# Antibody Fv against a Bacillota DUF3006 domain-containing protein

The binder covered a stretch of β-strands and connecting loops on a DUF3006 domain-containing protein from Bacillota, a surface mixing charged and hydrophobic side chains. Every structure and outcome here was computed, and none was measured at the bench.

Target sequence: MAISERQAMVIDRIVDGVWAVLLSGDGQKQLTVPVEKLPAGSREGMWLQVRLEDGRLVEAELDLEKTEEVKARIQLKRARLLERMQRREGGT

Starting Fv: VH: EVQLVESGGGLVQPGGSLRLSCAASGFTDSISYMHWVRQAPGKGLEWVAYINANAGITSYADSVKGRFTISADTSKNTAYLQMNSLRAEDTAVYYCARFGQEDGDPKYYWGQGTLVTVSS VL: DIQMTQSPSSLSASVGDRVTITCRASQSVKPILAWYQQKPGKAPKLLIYSASKLASGVPSRFSGSRSGTDFTLTISSLQPEDFATYYCQQFPDFPYTFGQGTKVEIK

Computed backbone of the complex, before any changes:
């Protein structure tokens, strides 16, 4: 009997062009799979919706909406940090 | 002329803090990820921490969780290791390193290391 | 966590000898194992990647192989510059783990 789980994972690294390391958002789960098991167009930094059976990857789909959401959140965080730095140093 | 250069090591008392830097130069692209690996005098290698700045992911060895924080400034191609609540067993040479790349290039890079000594 | 048990911890050998160093993984790992050479006061230098592929600029006397969870580094004819400490490294699964090292000394 297989245990089936669906979850979001990010393509954290692609090692030596062959192996993809997938991490859960909290970094507590990791899974390493051959890159050919990933959807076409998969790149480092993209998020996937995966289905696991007994810890093995059986389905993976690109989650482009989450990928863009996370990218936008990171860019906004960087912009706010830069703005705070400029306000503190603007009198010089 | 690809280099990783660590700095910020030194002598510190137990319970103290230190911030290490790893400056990357000679790469054709900005860094996205970095590892820290340490080696106690006369001992083997121990992985310490990882950051992927573009993905917002960090990971730590159990021995340093809660005490060490890895960060990066991709605009400066520099990674940092903030070390707090230092203990004698943290004494080591600290290397920054990059292992494997997406394009299959087997260029694994190591810096020359910076020594951290935690002693009274 | 994956432990890498490296053996022997040290060995003495003469120039020209065939040297074999083994790392055993505590569980099944991907065939992405690196072998490093380290000399005193220096950072590790990559010799072998992906268990068996020779890194650029590394002499062909170095080779790596895998059988199940056993990984082997072989130096076919030891040279004076090969006296060093050798490490295996498991990746890409976090936490990364290294073998304990094998010091190769002059007999």
């Amino acid at each position: 009997m297989a245990i089936s789980e669906r979850q979001a994972m990010v393509i954290d690294r692609i090692v030596d062009g062959v192996w993809a390391v997938l991490l859960s958002g909290d970094g507590q789960k990791q899974l390493t799979v051959p890159v050919e098991k990933l959807p076409a167009g998969s790149r480092e930094g993209m998020w996937l919706q995966v289905r696991l059976e007994d810890g093995r990857l059986v389905e993976a789909e690109l989650d482009l909406e989450k990928t863009e959401e996370v990218k936008a959140r990171i860019q906004l965080k960087r912009a706010r940090l830069l703005e705070r730095m400029q306000r503190r140093e603007g009198g010089t | 002329e690809v280099q990783l250069v660590e700095s910020g090591g030194g002598l510190v008392q137990p319970g103290g803090s230190l911030r290490l830097s790893c400056a990357a130069s000679g790469f054709t692209d900005s860094i996205s990820y970095m590892h820290w690996v340490r080696q106690a005098p006369g001992k083997g290698l121990e992985w310490v921490a990882y950051i992927n700045a573009n993905a917002g992911i960090t990971s730590y060895a159990d021995s340093v969780k809660g005490r060490f924080t890895i960060s990066a400034d991709t605009s400066k191609n520099t990674a940092y290791l903030q070390m707090n609540s230092l203990r004698a067993e943290d004494t080591a040479v600290y290397y920054c390193a990059r292992f494997g790349q997406e394009d299959g290039d087997p260029k694994y890079y190591w810096g020359q290391g910076t020594l951290v000594t935690v002693s009274s | 966590d994956i432990q890498m048990t490296q053996s022997p911890s040290s060995l003495s050998a003469s120039v020209g000898d065939r040297v074999t160093i083994t790392c055993r993984a505590s569980q099944s790992v991907k065939p992405i194992l690196a072998w490093y050479q380290q000399k005193p006061g220096k950072a590790p230098k990559l010799l072998i990647y992906s268990a068996s592929k020779l890194a650029s600029g590394v002499p062909s006397r170095f080779s790596g192989s895998r059988s199940g969870t056993d990984f082997t580094l072989t130096i076919s004819s030891l040279q004076p510059e090969d006296f060093a400490t050798y490490y295996c490294q498991q990746f890409p699964d976090f936490p990364y783990t290294f073998g304990q090292g094998t010091k190769v000394e002059i007999k």

HC and LC mark the binder's heavy and light chains, each numbered sequentially rather than by an antibody scheme. Each round was compared with the parent, the best design up to that point.

At the start, HC Y50 and N52 hydrogen-bonded to target D12, while HC Y108 and LC S50 bonded to target D16. LC CDR-L1 lay against target W19, and CDR-L3 reached target R13, V15, Q30 and T32.

## 1. HC A55I + HC G104M

Predicted affinity for HC A55I + HC G104M improved, and this design became the parent. In CDR-H2, HC A55 had only grazed target I74, whereas isoleucine settled against target V10, D12 and G45. In CDR-H3, HC G104 had brushed target D16 and G17, and methionine found no lasting contact. Added hydrophobic packing at HC 55 was the likelier cause, though this round did not separate the replacements.

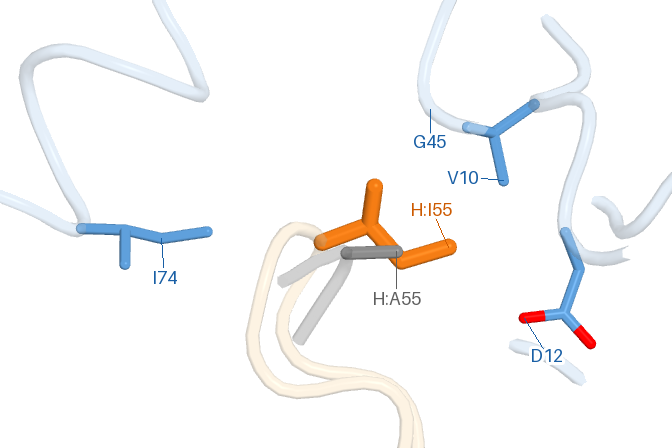
HC A55I near target V10, D12, G45 and I74, with the old side chain gray, the new one orange and target residues blue. Only one of the repeated predictions is pictured each time, with dashes for its possible hydrogen bonds; the text counts only contacts that most of the models share.

## 2. HC P106E + LC F94P

HC P106E + LC F94P sent predicted binding far below the parent's. HC P106 in CDR-H3 had rested against target D16, but glutamate made no stable contact and may have been repelled by that acid. In CDR-L3, the LC F94 ring had lain against target R13, while proline touched target Q30 instead. Either change could have caused the drop.

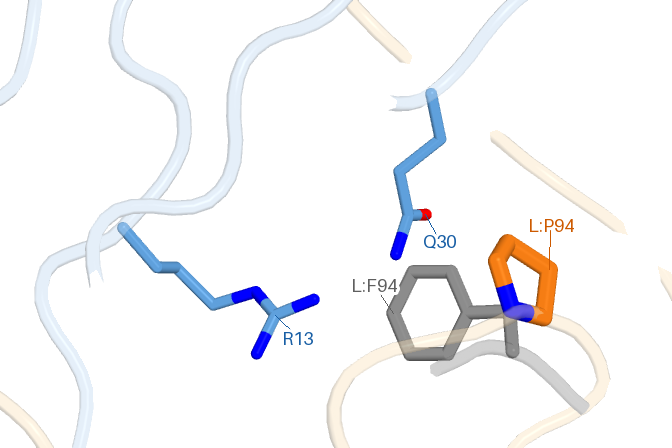
LC F94P with target R13 and Q30.

## 3. LC I32L

With LC I32L, predicted affinity was maintained, and the parent stayed. This CDR-L1 isoleucine had contacted target V15 and W19. Leucine kept W19 and traded V15 for D16, apparently an even exchange between side chains of equal size.

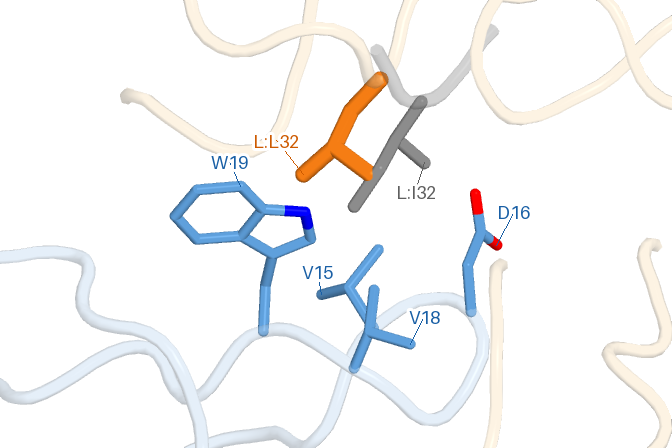
LC I32L with target V15, D16, V18 and W19.

## 4. LC K53R

The LC K53R variant was predicted to bind just like the parent and was not kept. Neither lysine nor arginine at this CDR-L2 position engaged the target consistently, and the positive charge was preserved.

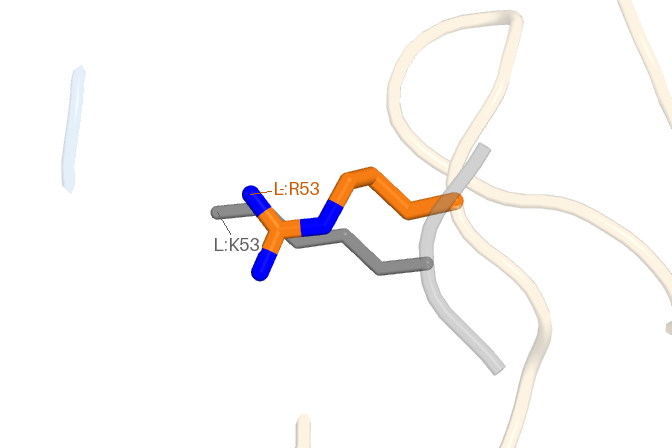
LC K53R, with no target residue close enough to draw.

## 5. HC N54D + LC P92L

Predicted affinity for HC N54D + LC P92L was compromised. In CDR-H2, HC N54 had skimmed target I74, and aspartate formed a salt bridge with R78 on the same helix. In CDR-L3, LC P92 had nestled against target V15, V21 and T32, with a backbone hydrogen bond to R13. Leucine retained T32 and made backbone bonds to Q30 and T32 instead.

LC F94 gained target L23, but HC Y50 lost target R13, and LC K30 and D93 lost target T32. These losses may have outweighed the salt bridge.

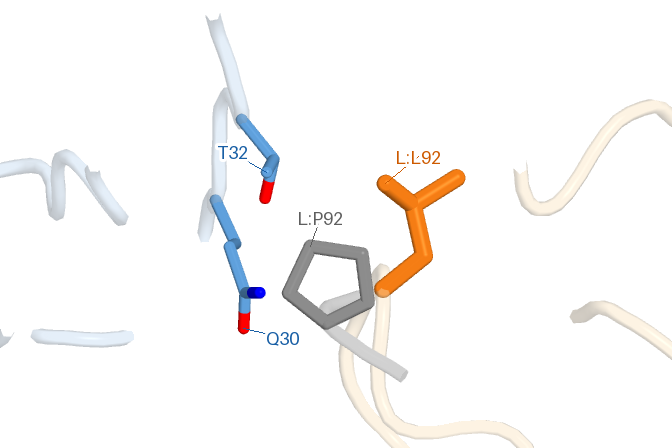
LC P92L with target Q30 and T32, the old binder laid onto the new pose.

## 6. HC M104G

HC M104G left predicted binding flat, and the parent stayed. The restored glycine again brushed target D16 and G17, and framework HC T74 gained a hydrogen bond to target R78. Since methionine was dispensable, the gain in round 1 could be attributed to HC A55I.

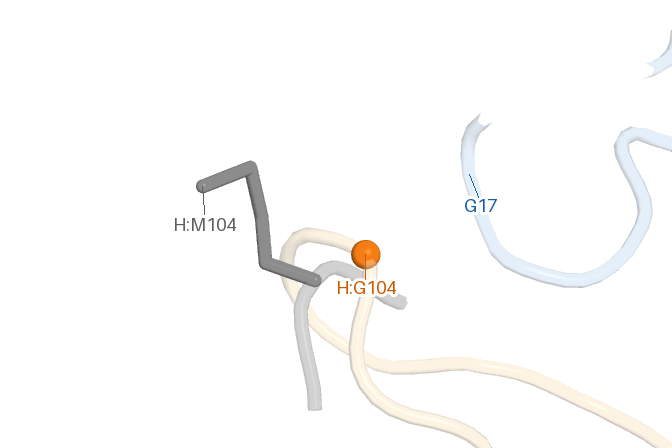
HC M104G with target G17.

## 7. HC A53S

After HC A53S, predicted affinity held steady, so the replacement was not kept. Alanine and serine at this CDR-H2 position both made only glancing contact with target I74 and R78. The added hydroxyl found no hydrogen-bond partner on the helix.

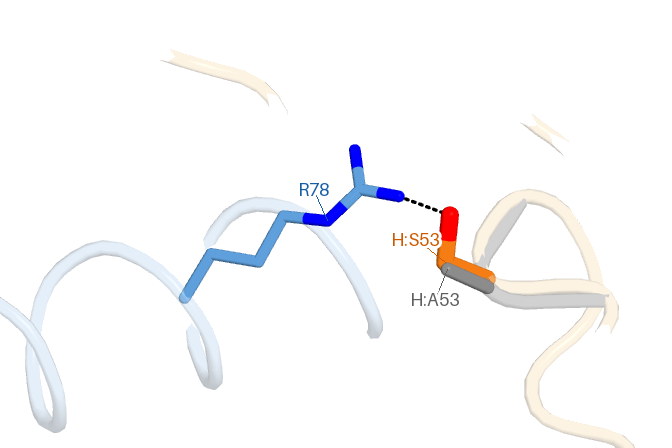
HC A53S with target R78.

## 8. LC I32V

The LC I32V variant was expected to bind about as tightly as the parent, which stayed. The shorter valine lost target V15 but still met W19, suggesting that this pose tolerated several aliphatic side chains here.

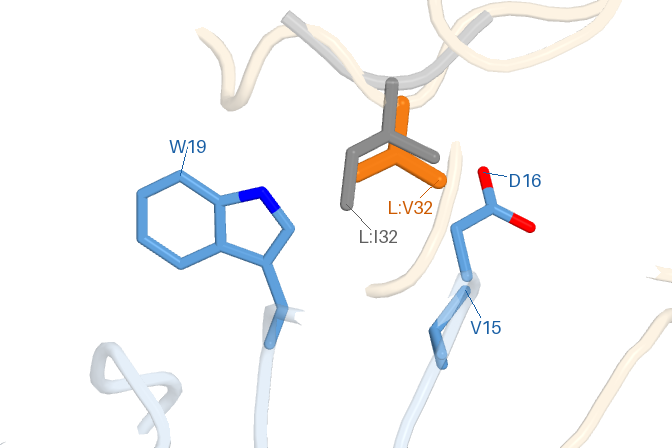
LC I32V with target V15, D16 and W19.

## 9. LC K30G

Predicted affinity for LC K30G was unaltered, and lysine was retained. Its long side chain had stretched from CDR-L1 across target W19 and T32, and glycine gave up both contacts. They seemed to contribute little in this parent.

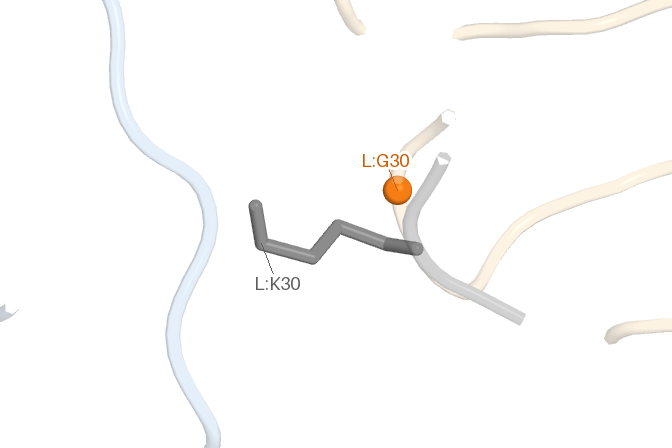
LC K30G, the old binder laid onto the new pose, with no target residue close enough to draw.

## 10. HC I55S

HC I55S brought predicted binding down against the parent. Isoleucine had fitted against target V10, D12 and G45, whereas serine only skimmed V10, D12, V70 and I74. Like the original alanine, it was probably too small to fill the space.

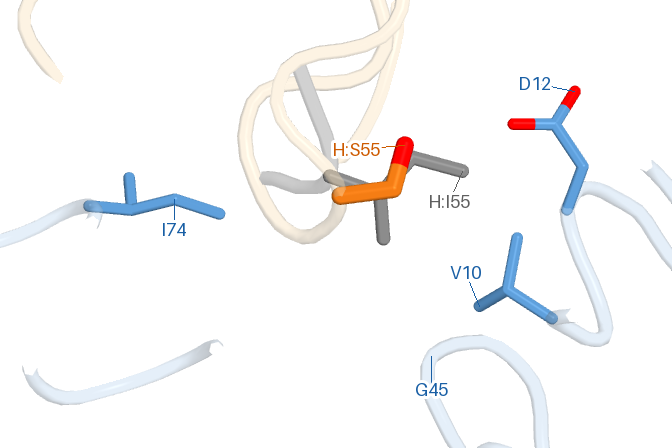
HC I55S with target V10, D12, G45 and I74.

## 11. HC M104G + LC V29I + LC K53R + LC P92D

With HC M104G + LC V29I + LC K53R + LC P92D, predicted affinity improved, and all four passed into the new parent. The pose shifted. LC 92 gave up proline's contacts with target R13, V15 and V21, and the aspartate hydrogen-bonded to target T32 while its backbone bonded to Q30. LC R53 now grazed target D16. HC 104 and LC 29 (CDR-L1) had no lasting contact before or after.

HC I57 gained target G25, and HC Q101 and LC K30 bonded to the backbone of target D16 and T32, respectively. HC Y50 lost target R13, and HC P106 and Y108 lost target D16. HC M104G and LC K53R had each been neutral alone, which pointed toward LC P92D, but neither it nor LC V29I was isolated here.

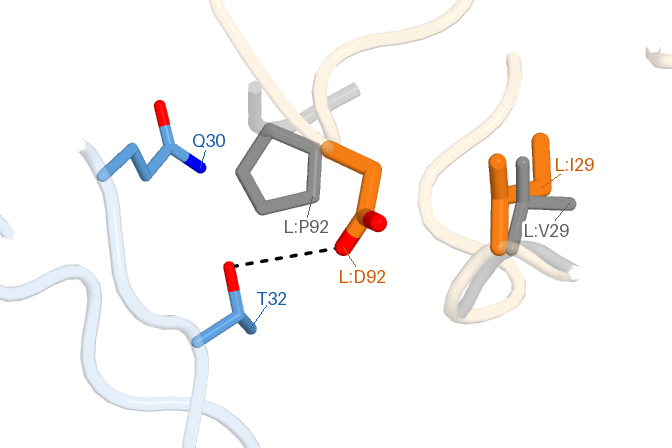
LC P92D + LC V29I with target Q30 and T32, the old binder laid onto the new pose.

## 12. LC D92V

The LC D92V variant was predicted to bind far more loosely than the parent. Valine kept the backbone bond to target Q30, but its nonpolar side chain could not replace the bond to T32. HC Q101 lost its bond to the target D16 backbone and LC K30 came off target T32, while HC P106 and Y108 returned to D16. Aspartate therefore appeared to help hold the shifted arrangement.

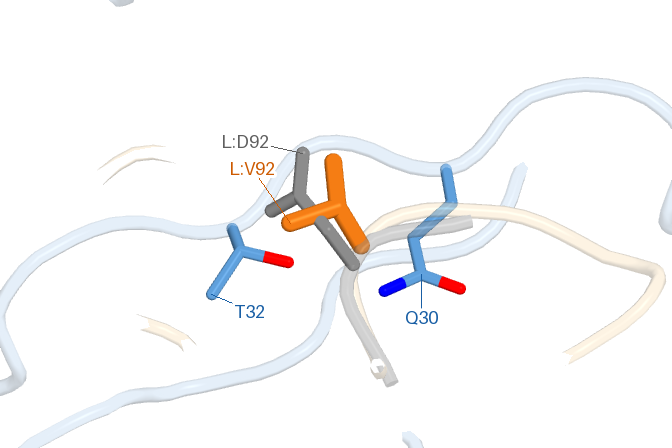
LC D92V with target Q30 and T32.

## 13. LC F91A + LC D92E

Predicted affinity for LC F91A + LC D92E was severely compromised. Both CDR-L3 positions kept their backbone bonds to target Q30, and glutamate still bonded to T32. LC F94 gained target Q30, while HC I55 lost target G45 and LC K30 lost target T32. These modest changes did not explain so large a drop. The missing ring or the longer acid may have unsettled the loop.

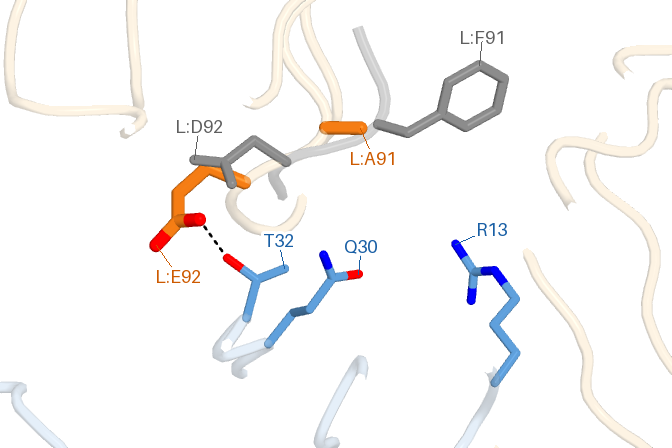
LC F91A + LC D92E with target R13, Q30 and T32.

## 14. HC N54R + LC I32V + LC S50G + LC Y96D

HC N54R + LC I32V + LC S50G + LC Y96D took predicted binding sharply down. HC N54 had hydrogen-bonded to target R78 in this parent, but arginine, sharing that residue's charge, only grazed target I74. LC S50G removed a CDR-L2 bond to target D16. LC Y96 in CDR-L3 had bonded to target R13 and Q30, and the shorter aspartate scarcely reached Q30. Valine at LC 32 preserved contact with target W19 and T32.

HC Y50 and F99 gained packing, but HC I55, LC K30 and LC D92 each lost contacts. The missing hydrogen bonds were a plausible cause, with no single replacement to blame.

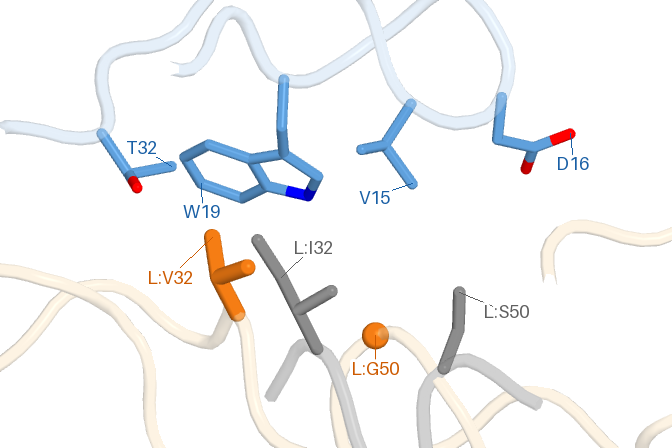
LC I32V + LC S50G with target V15, D16, W19 and T32.

## 15. HC Y33F + HC S59G + LC F91L + LC Y96R

With HC Y33F + HC S59G + LC F91L + LC Y96R, predicted affinity worsened greatly. LC Y96R replaced the bonds to target R13 and Q30 with a positive charge beside R13, a likely repulsion. LC F91L lost the backbone bond to target Q30, and HC S59G in CDR-H2 lost a bond to the target G27 backbone. In CDR-H1, HC Y33 had lacked a stable contact, and phenylalanine only brushed target R13. The individual costs remained unknown.

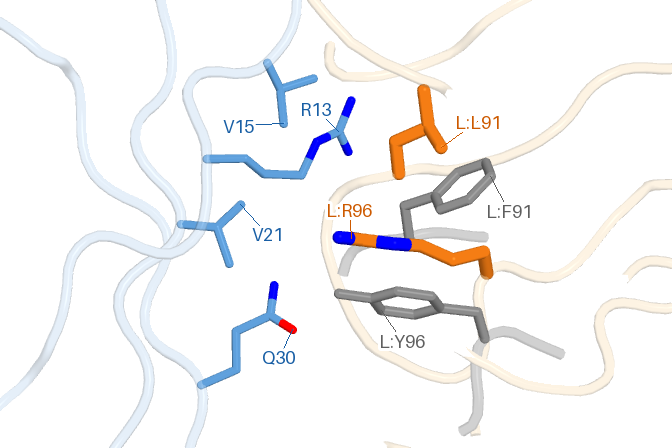
LC F91L + LC Y96R with target R13, V15, V21 and Q30.

## 16. LC D92T

The LC D92T variant was expected to bind more loosely than the parent. Threonine kept the backbone bond to target Q30 but, despite its hydroxyl, lost the bond to T32. HC Q101 and LC K30 also lost their bonds to the target backbone. The penalty was milder than with valine, suggesting that polarity helped but did not substitute for aspartate.

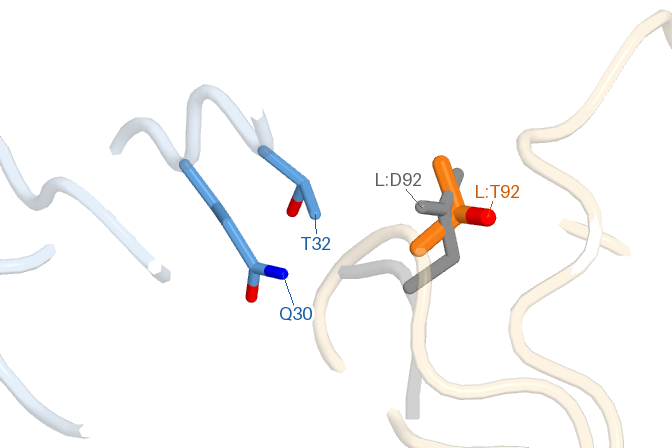
LC D92T with target Q30 and T32.

## 17. LC I32L

Predicted affinity for LC I32L improved, and this design became the parent. Isoleucine had contacted target W19 and T32, whereas leucine lay against V15 and T32. HC Y33 gained packing against target D12 and a hydrogen bond to E44, while LC K30 lost its bond to the target T32 backbone. The same replacement had been neutral in round 3, so its benefit probably depended on the shifted pose.

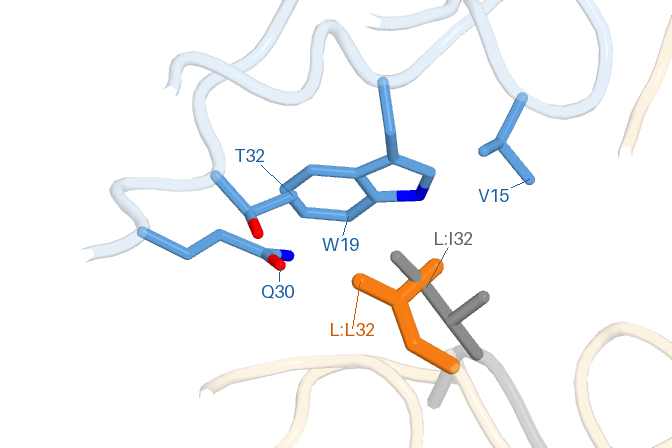
LC I32L with target V15, W19, Q30 and T32.

## Final design

The round 17 design was the best overall. It carried HC A55I + LC V29I + LC I32L + LC K53R + LC P92D, with HC 104 back at glycine. It was predicted to bind far better than the start, and its interface was modelled with confidence.

Final Fv: VH: EVQLVESGGGLVQPGGSLRLSCAASGFTDSISYMHWVRQAPGKGLEWVAYINANIGITSYADSVKGRFTISADTSKNTAYLQMNSLRAEDTAVYYCARFGQEDGDPKYYWGQGTLVTVSS VL: DIQMTQSPSSLSASVGDRVTITCRASQSIKPLLAWYQQKPGKAPKLLIYSASRLASGVPSRFSGSRSGTDFTLTISSLQPEDFATYYCQQFDDFPYTFGQGTKVEIK

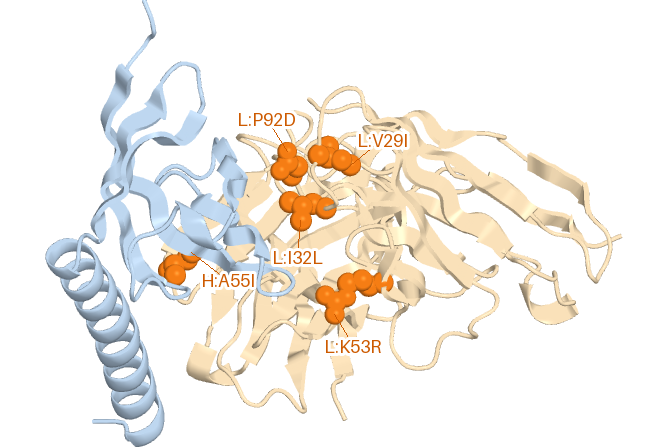
The whole final complex, with the target pale blue, the binder pale orange and side chains that differ from the start as orange spheres.

## What the predictions favor

The predictions favored a sizeable hydrophobic side chain at HC 55, where isoleucine covered target V10, D12 and G45 and outperformed alanine and serine. In the final pose they favored aspartate at LC 92, bonded to target Q30 and T32, over valine or threonine. Leucine at LC 32 suited target V15 and T32, though its advantage appeared only in that pose.

Around these positions, the modelled interface relied on polar partners. HC Y33, Y50 and N52 bonded to target D12; HC Q101, LC S50 and LC R53 engaged target D16; and HC N54 and T74 bonded to target R78. LC Y96 bridged target R13 and Q30, while HC I57 and LC F94 supplied hydrophobic cover for target L23. Most of these roles were never tested singly.

The predictions argued against removing the aromatic rings at LC 91, 94 and 96, and against placing like charges near target R13, R78 or D16, although that evidence came only from combined replacements. Changes at HC 53, HC 104, LC 30 and LC 53 made little predicted difference when tried alone in the earlier pose.